# Substitutions in a nanobody against a PIN domain protein

A glutamine in a loop of the target sat amid the starting nanobody's CDR1, CDR2 and framework, offering them both hydrogen bonds and a surface to pack against. The target was a PIN domain-containing protein from Oceanospirillales, and the site spanned this loop and the neighboring helices.

Target sequence: MSGSYLLDTNVFINAIRHQLQLPAAHYVYSVITELELLGFPGLASEEEHAIQMVLGQLTRVDLDPQVRAETIRVRRSSHMKLPDSIICASALVTAATLVTDDARLAQKYVGDVISLDALLNRD

Starting nanobody: QVQLVESGGGLVQAGDSLRLSCAASGLTSSVASMGWFRQAPGREREFVASIIFLVNRTYGTDSVKGRFAISRDNAKNTMYLQMNSLKPEDTAVYYCAAGPGIRRLSEFDYWGQGTQVTVSS

Here is the predicted structure of the unmutated complex.
């Protein structure tokens, strides 16, 4: 199984909430997703543990110079909000397929993109 | 309300196999893993094996590695423990557990009633 996938934050939430099993592949996440998930006001201790445990199984993409440069490029070309720009830049820098159910984000993203359902139905 | 129901325990002889099942319902977002623990008479409950849902990664205690395999059927919301080459020291009540943890008892919030496994020599 080849290729890397980056889940956007809402796909991540849905996958955890519905106890989904992703197909065997390399999964990465943006540091923005970590901040959005763990920074939610009123997050229960058990939910925090579950999110932290799951993220510990995946590879984090930080805001290093390459990701920052790509974020700037994405913002200039696509009129995206900053969190979305960082997520898209993280996917581009890692050559990952973006997994999102947000049609506006999917339309604006210039790299490979699939829905969560399409990901779950891969052989 | 999370419910965990174990089945498949019984009396077997050393060298035999058993397959334990845990049917789960009502799981919440705080549950990212399920596992099996066991408790022999007069001893503390101990970790046996666990599975992390999202990436299907498994963990197992050293004394059962190579003999026990944990798996999950997402469609039926059921977790299994395949126990091969059973030994008398595997005799215990086996508990299904669910929560955010990997192997620590305190990190599993939901528990089944347990199923007895007895291995005679």

All structures and binding changes described here were predicted by computation, not observed. Residues are numbered sequentially along each chain, not by an antibody scheme. Each mutant was made from the best design up to that point, called the parent, and compared with it.

## I52L

Ile52, in the nanobody's CDR2, packed against Met53 and Gln57 on a target helix. The binder bearing I52L was predicted to stick to the target less well than the parent.

Leucine kept the Gln57 contact but lost Met53, although the binder's Glu107 now touched target His49. Leucine branches one carbon farther from the backbone than isoleucine, so the loss probably reflected shape. Ile52 stayed.

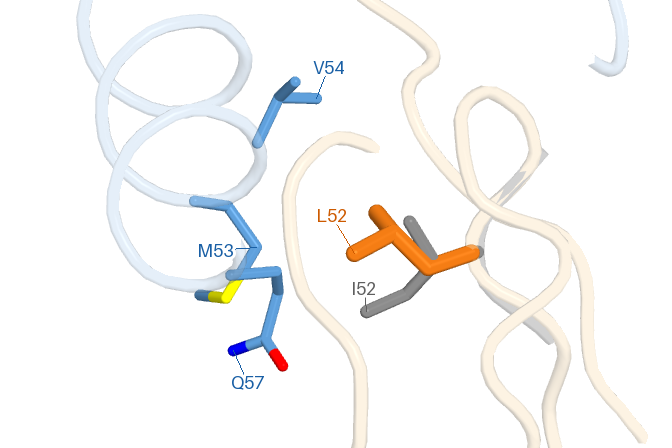
I52L beside target Met53, Val54 and Gln57, with the old side chain gray, the new one orange and target residues blue. Only one of the repeated predictions is pictured each time, with dashes for its possible hydrogen bonds; the text follows the consensus of the predictions, so the two can differ.

## S29Q

Consider S29Q, which replaced a CDR1 serine hydrogen-bonded to target Glu47. Relative to the parent, the computed affinity was lowered.

The glutamine could not be placed with confidence, so there were no contacts to explain the result. A longer polar side chain may simply have suited this spot less well. The substitution was dropped.

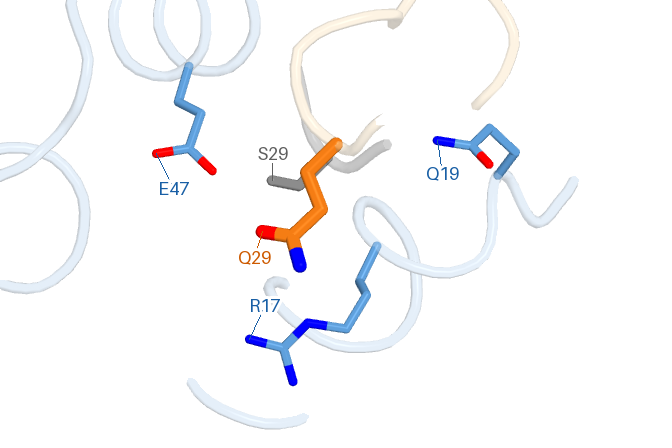
S29Q with target Arg17, Gln19 and Glu47.

## D109Y

Asp109 in CDR3 held its negative charge close to that of target Glu46. D109Y was predicted to improve binding greatly.

Tyrosine packed against Glu46, and the binder's Glu107 came into contact with target His49. The substitution probably helped twice over, removing a repulsion and supplying a broad ring for the glutamate side chain to rest on. This mutant became the parent.

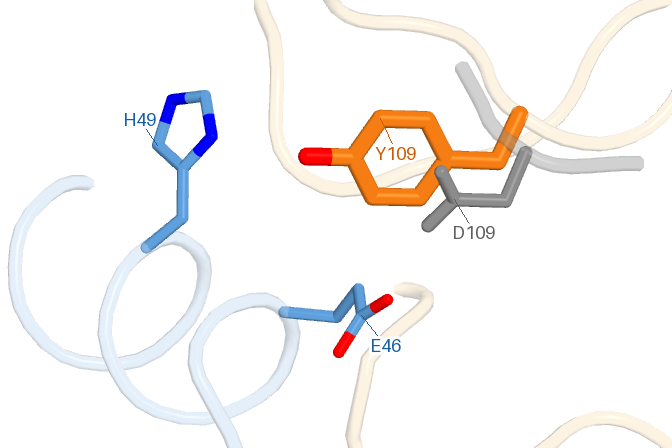
D109Y with target Glu46 and His49.

## F53L

The ring of Phe53 in CDR2 lay against Gln19, the glutamine in the target's loop. In the model, the binder bearing F53L held the target more weakly than the parent did.

Leucine only grazed target Gln19, Leu20 and Gln21. Nearby, the binder's Leu54 and Asn74 gained packing while Val55 lost it. A flat ring can cover a glutamine's amide in a way that a smaller, branched side chain probably could not. Phe53 was kept.

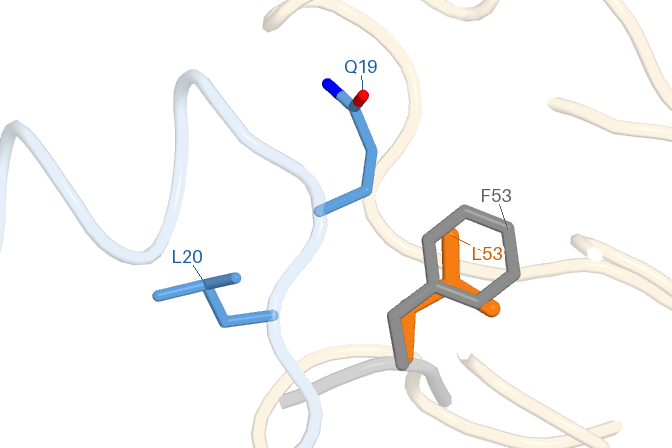
F53L with target Gln19 and Leu20.

## L54Y

Consider L54Y. The CDR2 leucine packed against target Leu22 and Val54, and its backbone formed a hydrogen bond with that of Leu22. With tyrosine, the predicted affinity fell far below the parent's.

No reliable pose emerged for the new residue. The leucine had occupied a nonpolar recess between loop and helix, which was probably too tight for a ring tipped with a hydroxyl. The parent was unchanged.

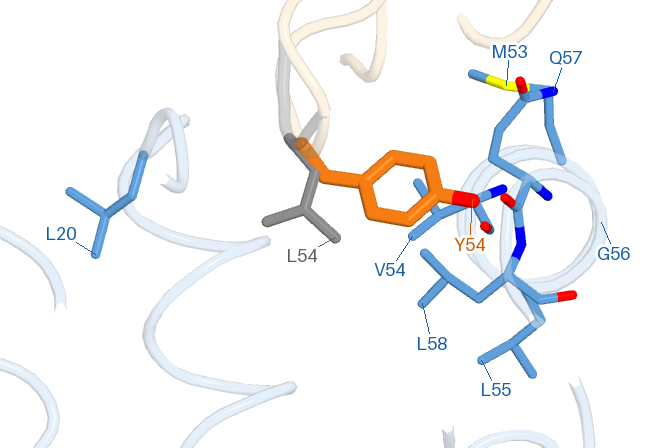
L54Y laid onto the parent's pose, with target Leu20 and the stretch from Met53 to Leu58.

## L54I

The next mutant exchanged the same leucine, with its contacts to target Leu22 and Val54, for its isomer. L54I probably impaired binding, according to the model.

Isoleucine preserved the backbone hydrogen bond and packed against target Ala15, Ile16, Leu22 and Val54, while the binder's Asn74 gained contact with target Gln21. These contacts did not explain the decline. Together with the tyrosine result, it suggested a recess sensitive to shape as well as size. Leu54 remained.

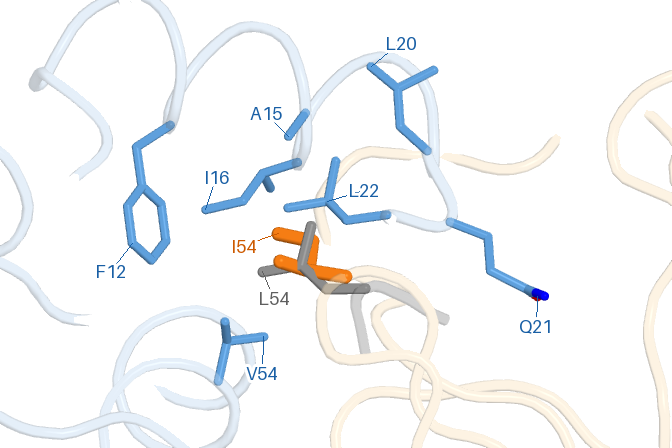
L54I among target Phe12, Ala15, Ile16, Leu20, Gln21, Leu22 and Val54.

## R57Y

Arg57 in the binder's CDR2 made a hydrogen bond to target Gln57. The binder bearing R57Y was expected to stick far less well than the parent.

The tyrosine's position was uncertain. Arginine carries hydrogen-bond donors on a long, flexible arm, and a rigid ring may have been unable to reach the glutamine in the same way. The substitution was discarded.

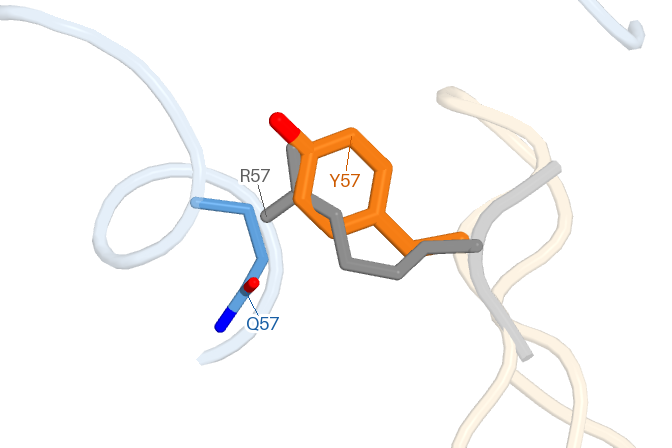
R57Y with target Gln57.

## E107D

Consider E107D, which shortened a CDR3 glutamate resting against target His49. The modelled affinity rose above that of the parent.

Aspartate still packed on His49, and the binder's Tyr109 now formed a hydrogen bond to that histidine. Elsewhere, the binder's Ala32 and Val55 lost their contacts with target Ala50 and Gln57, respectively. Since the charge was unchanged, the shorter side chain may have helped by letting CDR3 settle more comfortably around the histidine. E107D was carried forward with D109Y.

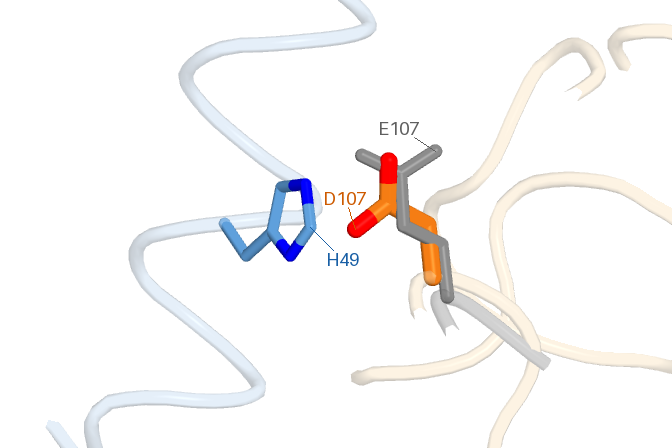
E107D with target His49.

## P100W

Pro100 in CDR3 sat against target His49 and Ala50. P100W was predicted to impair binding severely.

Tryptophan touched both residues and reached target Met53 as well. The binder's Ala32 and Val55 regained their contacts, but Asp107 lost its packing on His49. The bulky ring may have disturbed the fit of CDR3 against the helix, a reminder that touching more of the target need not mean fitting it better. Proline stayed.

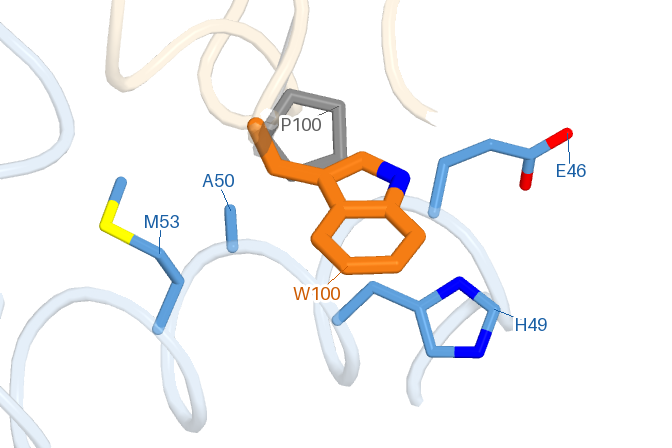
P100W with target Glu46, His49, Ala50 and Met53.

## N56G

Asn56 in CDR2 packed against target Gln21. The binder bearing N56G was computed to stick about as well as the parent.

Glycine scarcely reached Gln21, while the neighboring binder residue Val55 regained contact with target Gln57. Either the asparagine contributed little or this adjustment made up for its loss. The parent was retained.

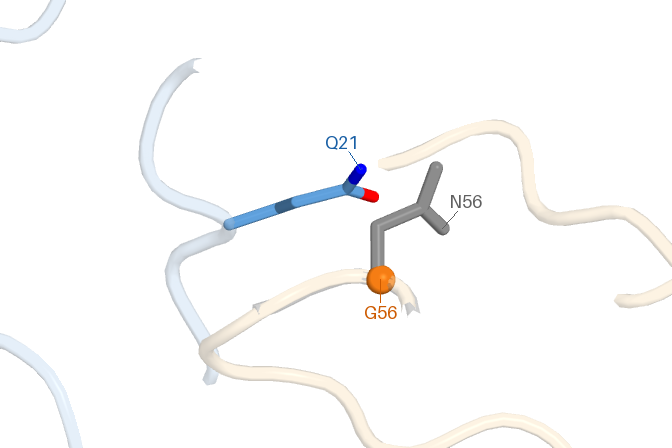
N56G with target Gln21.

## P100G

Consider P100G, which removed the proline ring that lay on target His49 and Ala50. The predicted affinity was neither appreciably raised nor lowered.

Glycine made only glancing contact with target His49, Ala50 and Met53. The binder's Asp107 took over the hydrogen bond to His49 from Tyr109, and Val55 touched target Gln57. Proline's packing thus seemed dispensable, and the position tolerated empty space better than bulk. With no clear gain, Pro100 was kept.

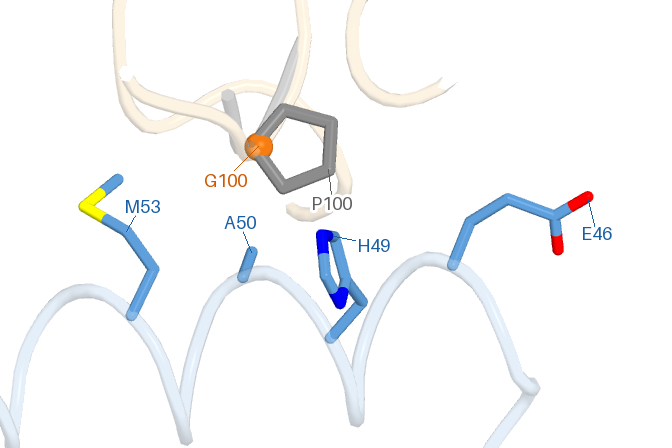
P100G with target Glu46, His49, Ala50 and Met53.

## S29L

In the current parent, the binder's Ser29 packed against target Arg17 and hydrogen-bonded to Glu47. The model indicated that S29L probably improved binding.

Leucine gave up the hydrogen bond but packed against target Ile13, Ile16, Arg17 and Glu47, and the binder's Val55 again met target Gln57. The two isoleucines and the carbon stems of the charged residues apparently formed a hydrophobic patch that serine had left largely unused. That would also fit the poorer showing of polar glutamine here. This mutant became the parent.

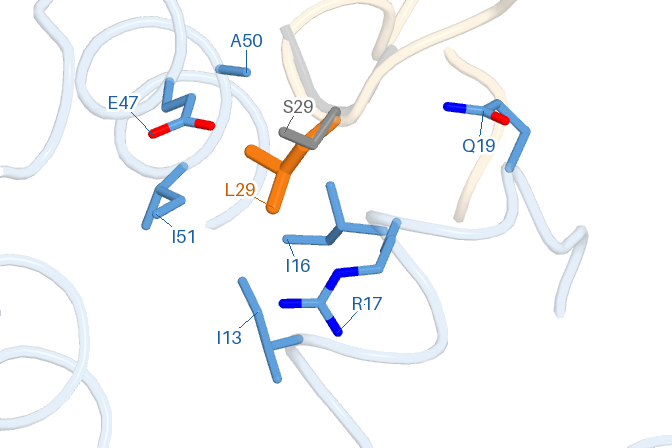
S29L among target Ile13, Ile16, Arg17, Gln19, Glu47, Ala50 and Ile51.

## I52E

The binder's Ile52 still lay against target Met53 and Gln57. The binder bearing I52E was predicted to hold the target far more weakly than the parent.

The model gave no dependable placement for glutamate. Putting a charge against methionine would be expected to cost both hydrophobic packing and favorable contact with water. As with leucine, isoleucine seemed the better match for this surface, and it stayed.

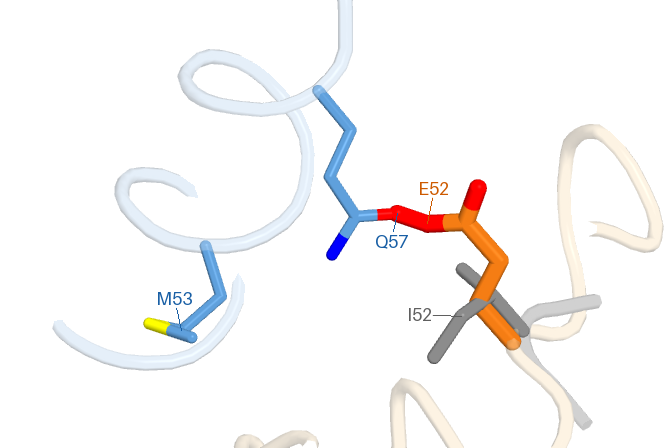
I52E with target Met53 and Gln57.

## P100N

Consider P100N, another replacement for the proline on target His49 and Ala50. Relative to the parent, the computed affinity dropped sharply.

The asparagine had no well-defined pose. Because glycine had been tolerated, losing proline's rigidity was an unlikely explanation. More plausibly, the close approach to the helix accommodated neither a polar amide nor tryptophan's bulk. The substitution was not kept.

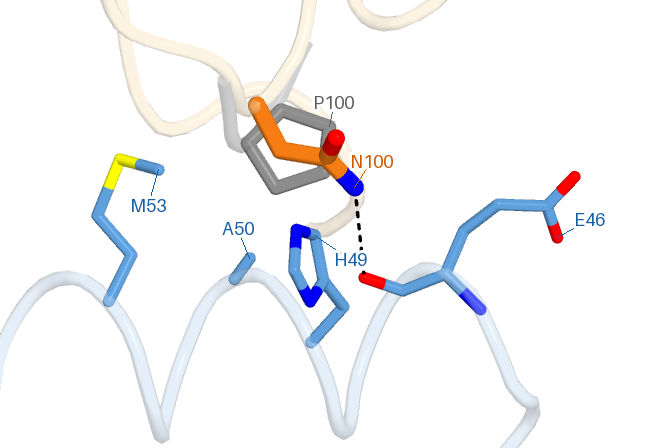
P100N with target Glu46, His49, Ala50 and Met53.

## I102R

Ile102 in CDR3 packed against target Met53. I102R probably made little difference to binding, as modelled.

Arginine lost that contact and only brushed target Gln57, while the binder's Arg57 gained packing on the same glutamine. The position may have been exposed enough for a charged side chain to point toward water. The parent stood.

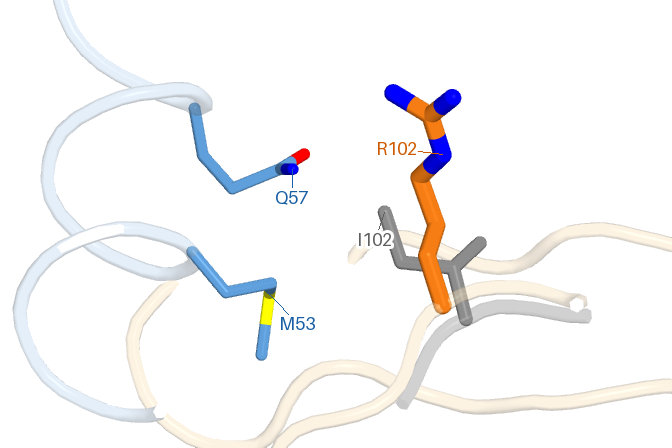
I102R with target Met53 and Gln57.

## The final design

The best design carried S29L/E107D/D109Y. It was predicted to bind far better than the starting nanobody, and its interface was modelled with confidence.

Final nanobody: QVQLVESGGGLVQAGDSLRLSCAASGLTLSVASMGWFRQAPGREREFVASIIFLVNRTYGTDSVKGRFAISRDNAKNTMYLQMNSLKPEDTAVYYCAAGPGIRRLSDFYYWGQGTQVTVSS

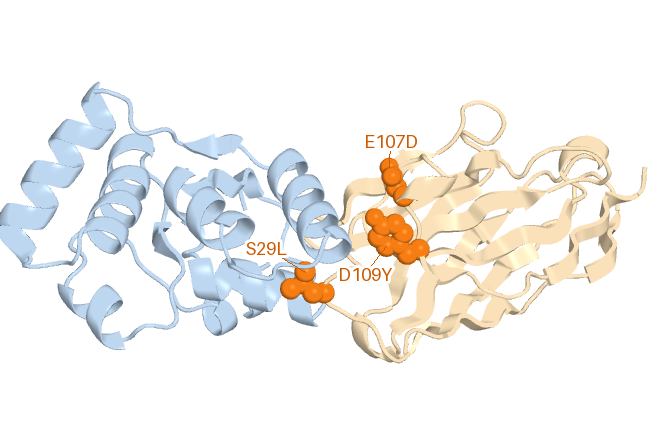
The final complex, with the target pale blue, the binder pale orange and the side chains that differ from the start as orange spheres.

## What the target wants from a binder

The predictions favored keeping the core of CDR2: isoleucine at 52 against target Met53, an aromatic ring at 53 over Gln19, leucine at 54 between Leu22 and Val54, and arginine at 57 bonding to Gln57. Even conservative swaps at 52 and 54 were unfavorable. Hydrogen bonds from the binder's Thr28, Val31 and Arg72 to target Gln19, and from Tyr59 to Gln57, were also present, though untested.

The predicted gains came in CDR1 and CDR3, from leucine at 29 against target Ile13 and Ile16, tyrosine at 109 beside Glu46 and His49, and the shorter acid at 107. Binder position 100 accepted proline or glycine, while 56 and 102 each tolerated the replacement tried. The predictions argued against a negative charge near target Glu46, a charge at binder position 52, a long polar side chain at 29, bulk at 54, and either bulk or an amide at 100.